The target is the ribonuclease P protein component from Carboxydothermus hydrogenoformans: MNKCRFLSKNEEYRNIYQNGRSIASRYFVVYYLKNEDEKKLPSFGISVSKKIGKAVVRNRLRRRLKEALKRLCFEFLPGYDYVIIPRLSFKNDEFSVILEQLLYIIKLMKRSIDNA

The starting binder is a nanobody, numbered sequentially along its chain: EVQLVESGGRLVRTGGSLRLSCAASGFTFDDYVMGWFRQAPGKEREVVAAILWDGSFTTHASFVKGRFTISRDNAKNTVYLQMNSLKPEDTAVYYCAALYTGIIESPEDYDYWGQGTQVTVSS

The predicted pose of the binder on its target:
């Protein structure tokens, strides 16, 4: 069926950083920006700092984040583009922990939008 | 005791530059998002810029666009705001603030605040 899209262009990331809002959780920061089509499925970018670890560690975290985002695709608000950034202190890449923290961010985002 | 102490605010002419500093103590500085906020008379406090704990990513308000740069030096527990091409509408009290979790652009979510430093931009 329909799938969430992953960002591929550097200008898409820069646009979200420049114009979006952001939420910090214990393990992640998420930038989010409303796009022109409110019905469009979420688009996701993943940005993992080189300071988190060696390439093997970063690539494993990217893969686990990508899988978590695919699973939670329909929990994220449509009509938004997102960039997910793990914190440097994030050492636990257990899938359930990743899911829990992303769900917490979704909850905060909905509250932020409702209050704006 | 947590302290955030801003410095560097002063009177400056339109088109001028100014660097604000914020010295932090009493908490684990490199675990926090740091932000600069401003409040002009009669207006609500608004985010100017924020920087993640390791300096890897920054955000800036749209009105800043290319004029201000936030940075941090975790060895000195200090966050900076370089302000260039200043305009009279940049006149405000500028506040340093620290956030562990929450909405980075929302002043309500910030855990610690400085006392503020006045920036005045003359015509």
């Amino acid at each position: 069926m329909n799938k969430c899209r992953f960002l591929s262009k550097n200008e898409e990331y820069r646009n979200i950083y420049q114009n979006g809002r952001s939420i910090a959780s214990r393990y992640f920061v998420v930038y989010y920006l409303k796009n022109e089509d409110e019905k469009k499925l979420p688009s996701f970018g993943i940005s993992v700092s080189k300071k988190i670890g060696k390439a093997v560690v970063r690539n494993r975290l990217r893969r686990r984040l990508k899988e978590a985002l695919k699973r939670l695709c329909f929990e994220f608000l449509p009509g938004y583009d997102y960039v997910i950034i793990p914190r440097l202190s994030f050492k636990n890449d257990e899938f359930s922990v990743i899911l829990e923290q992303l769900l917490y961010i979704i909850k905060l985002m909905k509250r932020s939008i409702d209050n704006a | 005791e947590v302290q955030l102490v801003e410095s560097g605010g002063r009177l400056v002419r339109t088109g001028g530059s100014l660097r604000l500093s914020c010295a932090a103590s009493g908490f684990t500085f490199d675990d926090y998002v740091m932000g600069w906020f401003r409040q002009a008379p009669g207006k609500e406090r608004e985010v100017v810029a924020a920087i993640l704990w390791d300096g890897s990513f920054t955000t800036h308000a749209s009105f800043v666009k290319g004029r201000f740069t936030i940075s941090r030096d975790n060895a000195k527990n200090t966050v900076y705001l370089q302000m260039n091409s200043l305009k009279p509408e940049d006149t405000a009290v500028y506040y340093c603030a620290a956030l562990y979790t929450g909405i980075i652009e929302s002043p309500e979510d910030y855990d610690y605040w400085g006392q503020g430093t006045q920036v005045t931009v003359s015509s």

Every structure and effect on binding described here comes from computation rather than experiment.

## Trial 1

Does T to A at position 58, in the binder's CDR2 loop, improve recognition of the target? No, predicted recognition is about the same. The threonine only grazes the target's Y31, and alanine makes no lasting contact, so there seems little to lose. The starting design remains our baseline.

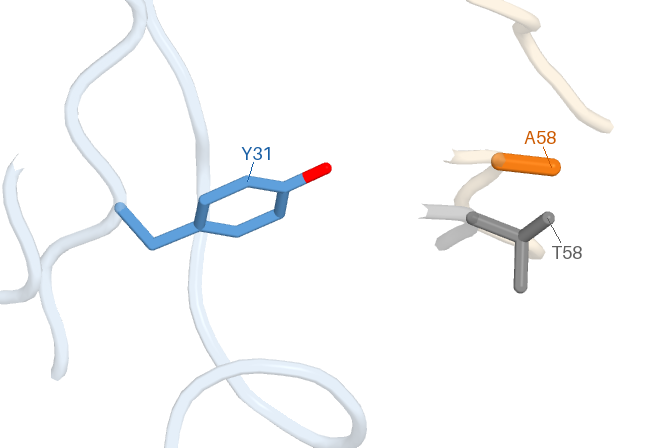
T to A at position 58 near target Y31, with the old side chain gray, the new one orange and target residues blue. Dashes in these pictures mark polar contacts in a single prediction; some don't hold up in repeat predictions, and the text doesn't count them.

## Trial 2

How would you characterise the effect of E to D at position 105, in CDR3? Favourable: predicted binding improves. Glutamate rests against the target's R21 and hydrogen-bonds to the backbone and side chain of its S22. Aspartate trades these contacts for a salt bridge with R21, perhaps because the shorter side chain places the charge better. D105 joins the baseline.

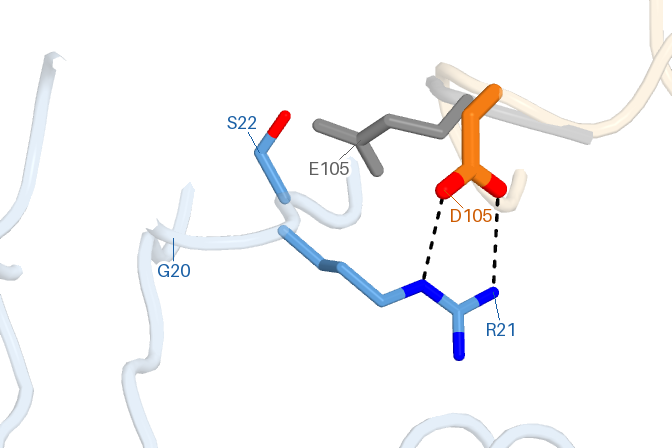
E to D at position 105, with target G20, R21 and S22.

## Trial 3

Would L to M at position 52, in CDR2, make the nanobody bind any differently? No, essentially no difference is predicted. Both hydrophobic side chains lie against V29 on a target strand, and flexible methionine finds no new partner. We keep leucine.

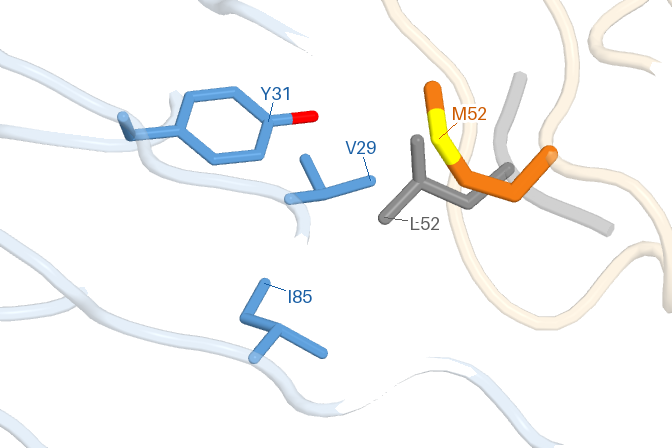
L to M at position 52, with target V29, Y31 and I85.

## Trial 4

Weaker or stronger: the binder with G to S at position 102, in CDR3? Much weaker, by prediction. Glycine's backbone hydrogen-bonds to that of the target's A24, whereas the serine variant cannot be placed reliably on the target. Backbones this close may leave no room for a side chain. Glycine stays.

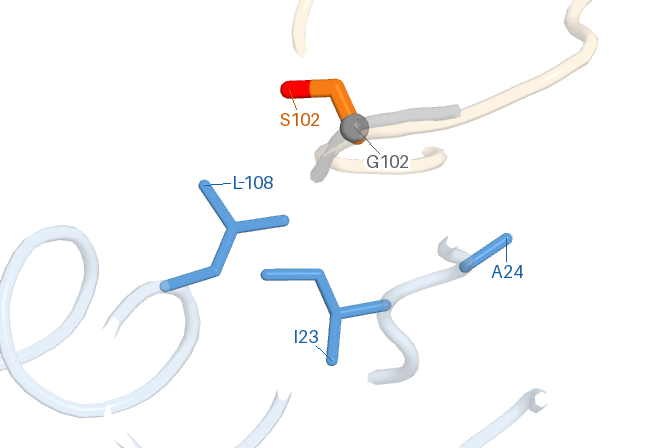
G to S at position 102, with target I23, A24 and L108.

## Trial 5

Is the version with G to P at position 55, in CDR2, a better binder than the baseline? Yes, it is predicted to be better. Neither residue is in steady contact with the target, so contacts do not explain the gain. Proline restricts backbone motion and may steady the loop. P55 is carried forward.

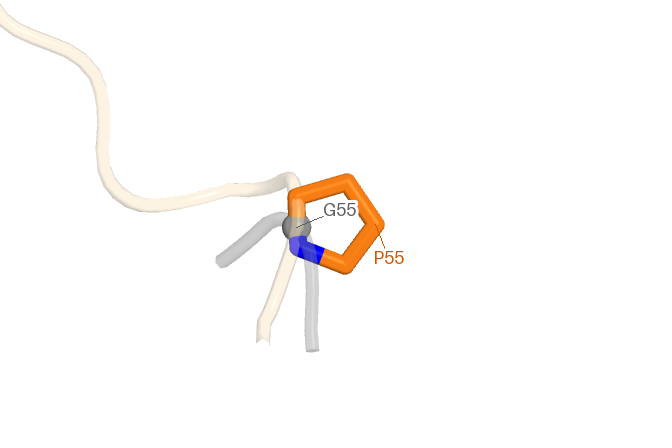
G to P at position 55, with no target residue near enough to draw.

## Trial 6

Do L to F at position 52 and D to N at position 105 together improve recognition? No, predicted recognition worsens. Phenylalanine keeps the contact with target V29 and reaches target Y31, to which binder T58 gains a backbone hydrogen bond. But uncharged asparagine loses the salt bridge and merely brushes target R21, while binder I104 stops packing against target I23 and A24. Either mutation could be responsible, and neither is kept.

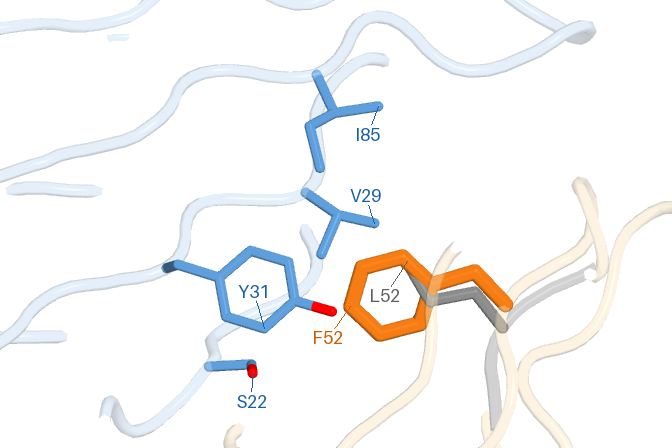
L to F at position 52, with target S22, V29, Y31 and I85.

## Trial 7

What is the effect of Y to G at position 100 with G to Y at position 102? Very unfavourable: predicted binding suffers greatly. In the baseline, Y100 leans on target R87 and makes a backbone hydrogen bond to it, while G102 pairs with target A24. The variant has no dependable modelled placement. Crowding at 102 would fit the serine result, though losing the ring at 100 may also matter. The baseline stands.

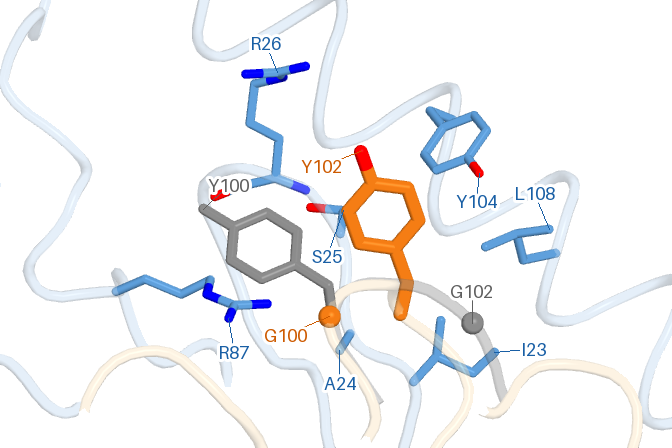
Y to G at position 100 and G to Y at position 102, laid onto the earlier design's pose, with target residues including A24, S25 and R87.

## Trial 8

Would L to I at position 52 with D to E at position 105 change binding? Yes, the nanobody is predicted to bind more strongly. Isoleucine, which branches nearer the backbone, touches target I85 as well as V29. Glutamate gives up the salt bridge and resumes packing against target R21 and hydrogen-bonding to S22.

Elsewhere, binder F57 gains contact with target Y31, and framework K65 hydrogen-bonds to target N19. Binder T59 and I104 lose their packing against target Y31 and I23, respectively. Both mutations enter the baseline, although this trial cannot divide the credit.

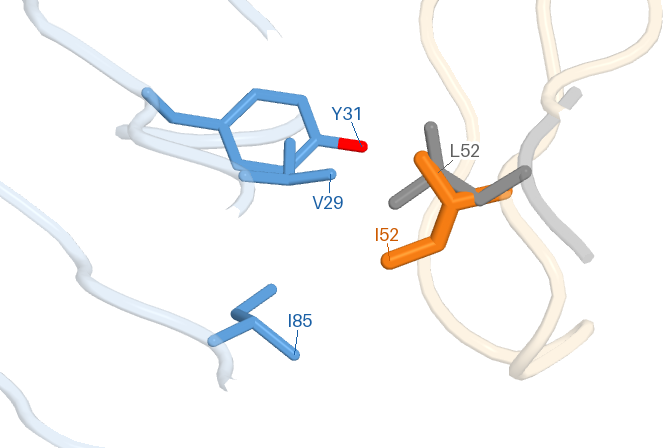
L to I at position 52, with target V29, Y31 and I85.

## Trial 9

Weaker or stronger: the binder with E to G at position 105? Neither, according to the prediction. Glycine loses glutamate's contacts with target R21 and S22, so these apparently contribute little overall, perhaps because water serves those polar groups about as well. The baseline retains E105.

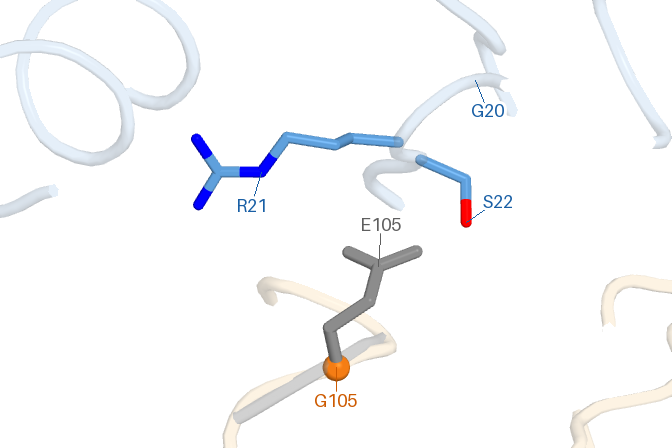
E to G at position 105, with target G20, R21 and S22.

## Trial 10

Do T to A at position 58 and T to P at position 101 make a better binder? No, a poorer one is predicted. Position 58 still skims target Y17 and Q18, and position 101 still sits against target S25, so the contacts offer no explanation. Proline might strain CDR3, but it is not tested alone. Both threonines stay.

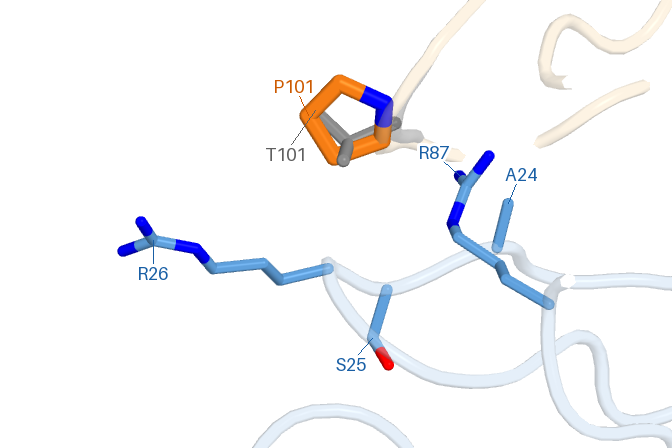
T to P at position 101, with target A24, S25, R26 and R87.

## Trial 11

Does I to L at position 52 improve recognition? No, predicted recognition worsens sharply. Leucine holds target V29 but loses I85, although binder I104 regains contact with target I23. The two side chains are isomers, so shape probably decides the fit against these strands. This also suggests that isoleucine drives the gain in trial 8, and we keep it.

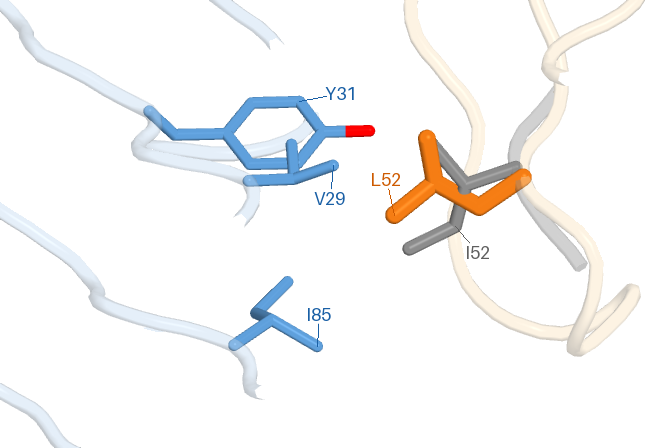
I to L at position 52, with target V29, Y31 and I85.

## Trial 12

How would you describe the effect of T to F at position 59 with T to V at position 101? Strongly unfavourable: computed binding falls steeply. In CDR2, T59 hydrogen-bonds to the backbone of target Y17; phenylalanine has no hydroxyl and only grazes target G20. Valine keeps the contact with target S25 and adds target Y104, while binder E105 loses a hydrogen bond to target S22. The missing hydroxyl at 59 is one possible cause. Neither mutation is adopted.

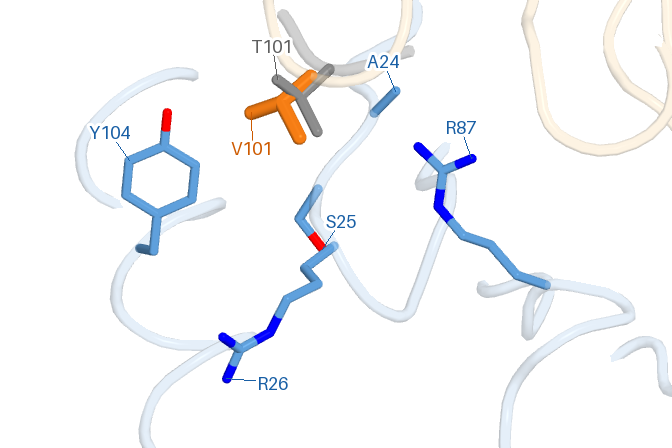
T to V at position 101, with target A24, S25, R26, R87 and Y104.

## Trial 13

Would T to A at position 58 alone make the present baseline bind differently? No, predicted binding is essentially unchanged. Both residues lightly touch target Y17 and Q18. Binder W53 and F57 lose contact with target P86 and S47, respectively, at no evident cost. This points to proline as the likelier liability in trial 10. T58 remains.

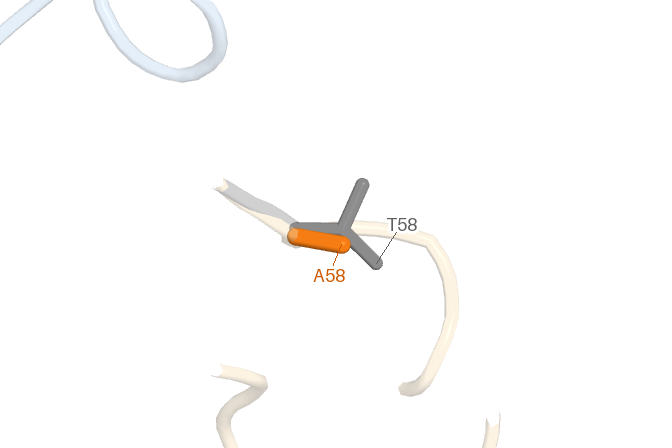
T to A at position 58, with no target residue near enough to draw.

## Trial 14

Weaker or stronger: the binder with F to W at position 57 and Y to F at position 100? Weaker, as modelled. In CDR2, tryptophan keeps phenylalanine's contacts with target Y17, Y31, S47 and I85, adding V83 and a backbone hydrogen bond to Y31. Binder F100 engages target R87 just as tyrosine does. The contacts do not account for the decline, which could reflect the bulkier ring or the missing hydroxyl. We keep F57 and Y100.

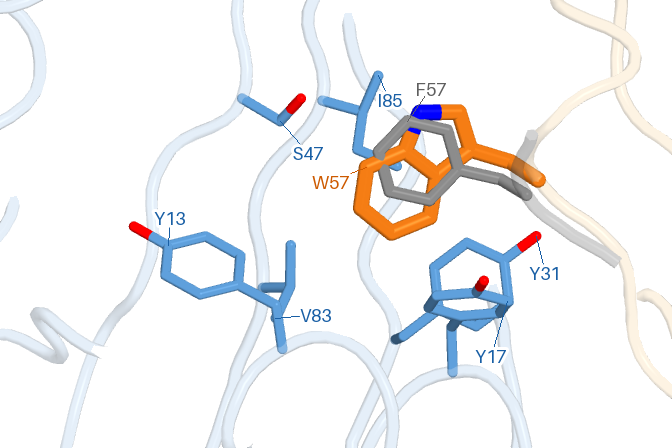
F to W at position 57, with target Y13, Y17, Y31, S47, V83 and I85.

## Trial 15

Is the version with I to H at position 104, in CDR3, better than the baseline? No, it is predicted to bind less well. Isoleucine pairs its backbone with target S22 and packs against S22 and A24. Histidine keeps that pairing, packs against target S22 and I23, and adds hydrogen bonds to S22 and the A24 backbone.

Binder E105 gains a salt bridge to target R21, and binder F57 a backbone hydrogen bond to target Y31. However, F57 leaves target S47, and binder W53 leaves target I85 and P86. The new polar bonds may not repay the lost packing. Isoleucine stays.

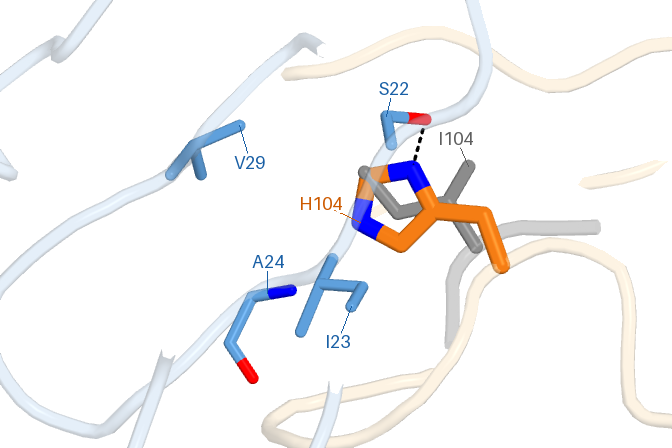
I to H at position 104, with target S22, I23, A24 and V29.

## Trial 16

Does T to V at position 101 alone improve recognition? No, predicted recognition is about the same. Similar in shape to threonine, valine keeps the contact with target S25 and adds target Y104, while binder F57 loses target S47. The large loss in trial 12 therefore probably stems from the mutation at 59. The baseline is unchanged.

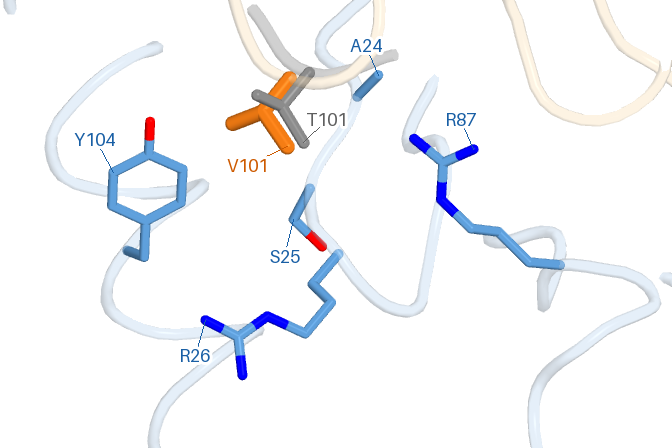
T to V at position 101, with target A24, S25, R26, R87 and Y104.

## What this target wants

The best design carries L to I at position 52 and G to P at position 55, and is predicted to bind far better than the start: EVQLVESGGRLVRTGGSLRLSCAASGFTFDDYVMGWFRQAPGKEREVVAAIIWDPSFTTHASFVKGRFTISRDNAKNTVYLQMNSLKPEDTAVYYCAALYTGIIESPEDYDYWGQGTQVTVSS

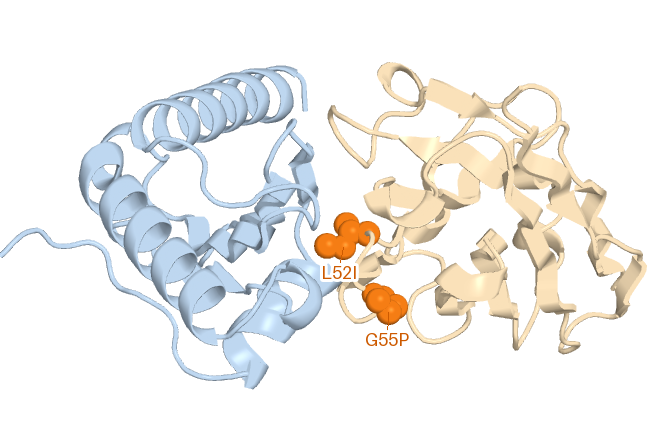
The whole final complex, with the target pale blue, the binder pale orange and side chains that differ from the start as orange spheres.

In CDR2, the predictions favour isoleucine at 52 against target V29 and I85, and proline at 55, away from the contact surface. Aromatic W53 covers target I85 through L88, F57 meets target Y17 and Y31, and small, polar T59 bonds to the backbone of target Y17.

In CDR3, they favour glycine at 102 and hydrophobic isoleucine at 104, pairing backbones with target A24 and S22. Between them, I103 rests on target I23 and S112, while Y100 joins CDR1's D31 in holding target R87. Binder positions 58, 101 and 105 are more forgiving, accepting alanine, valine and glycine, respectively; aspartate at 105 helps in the starting design.

The predictions argue against a side chain at 102, leucine at 52, histidine at 104 and, less directly, phenylalanine at 59 or proline at 101. They appear to reward a well-fitting shape more than additional contacts.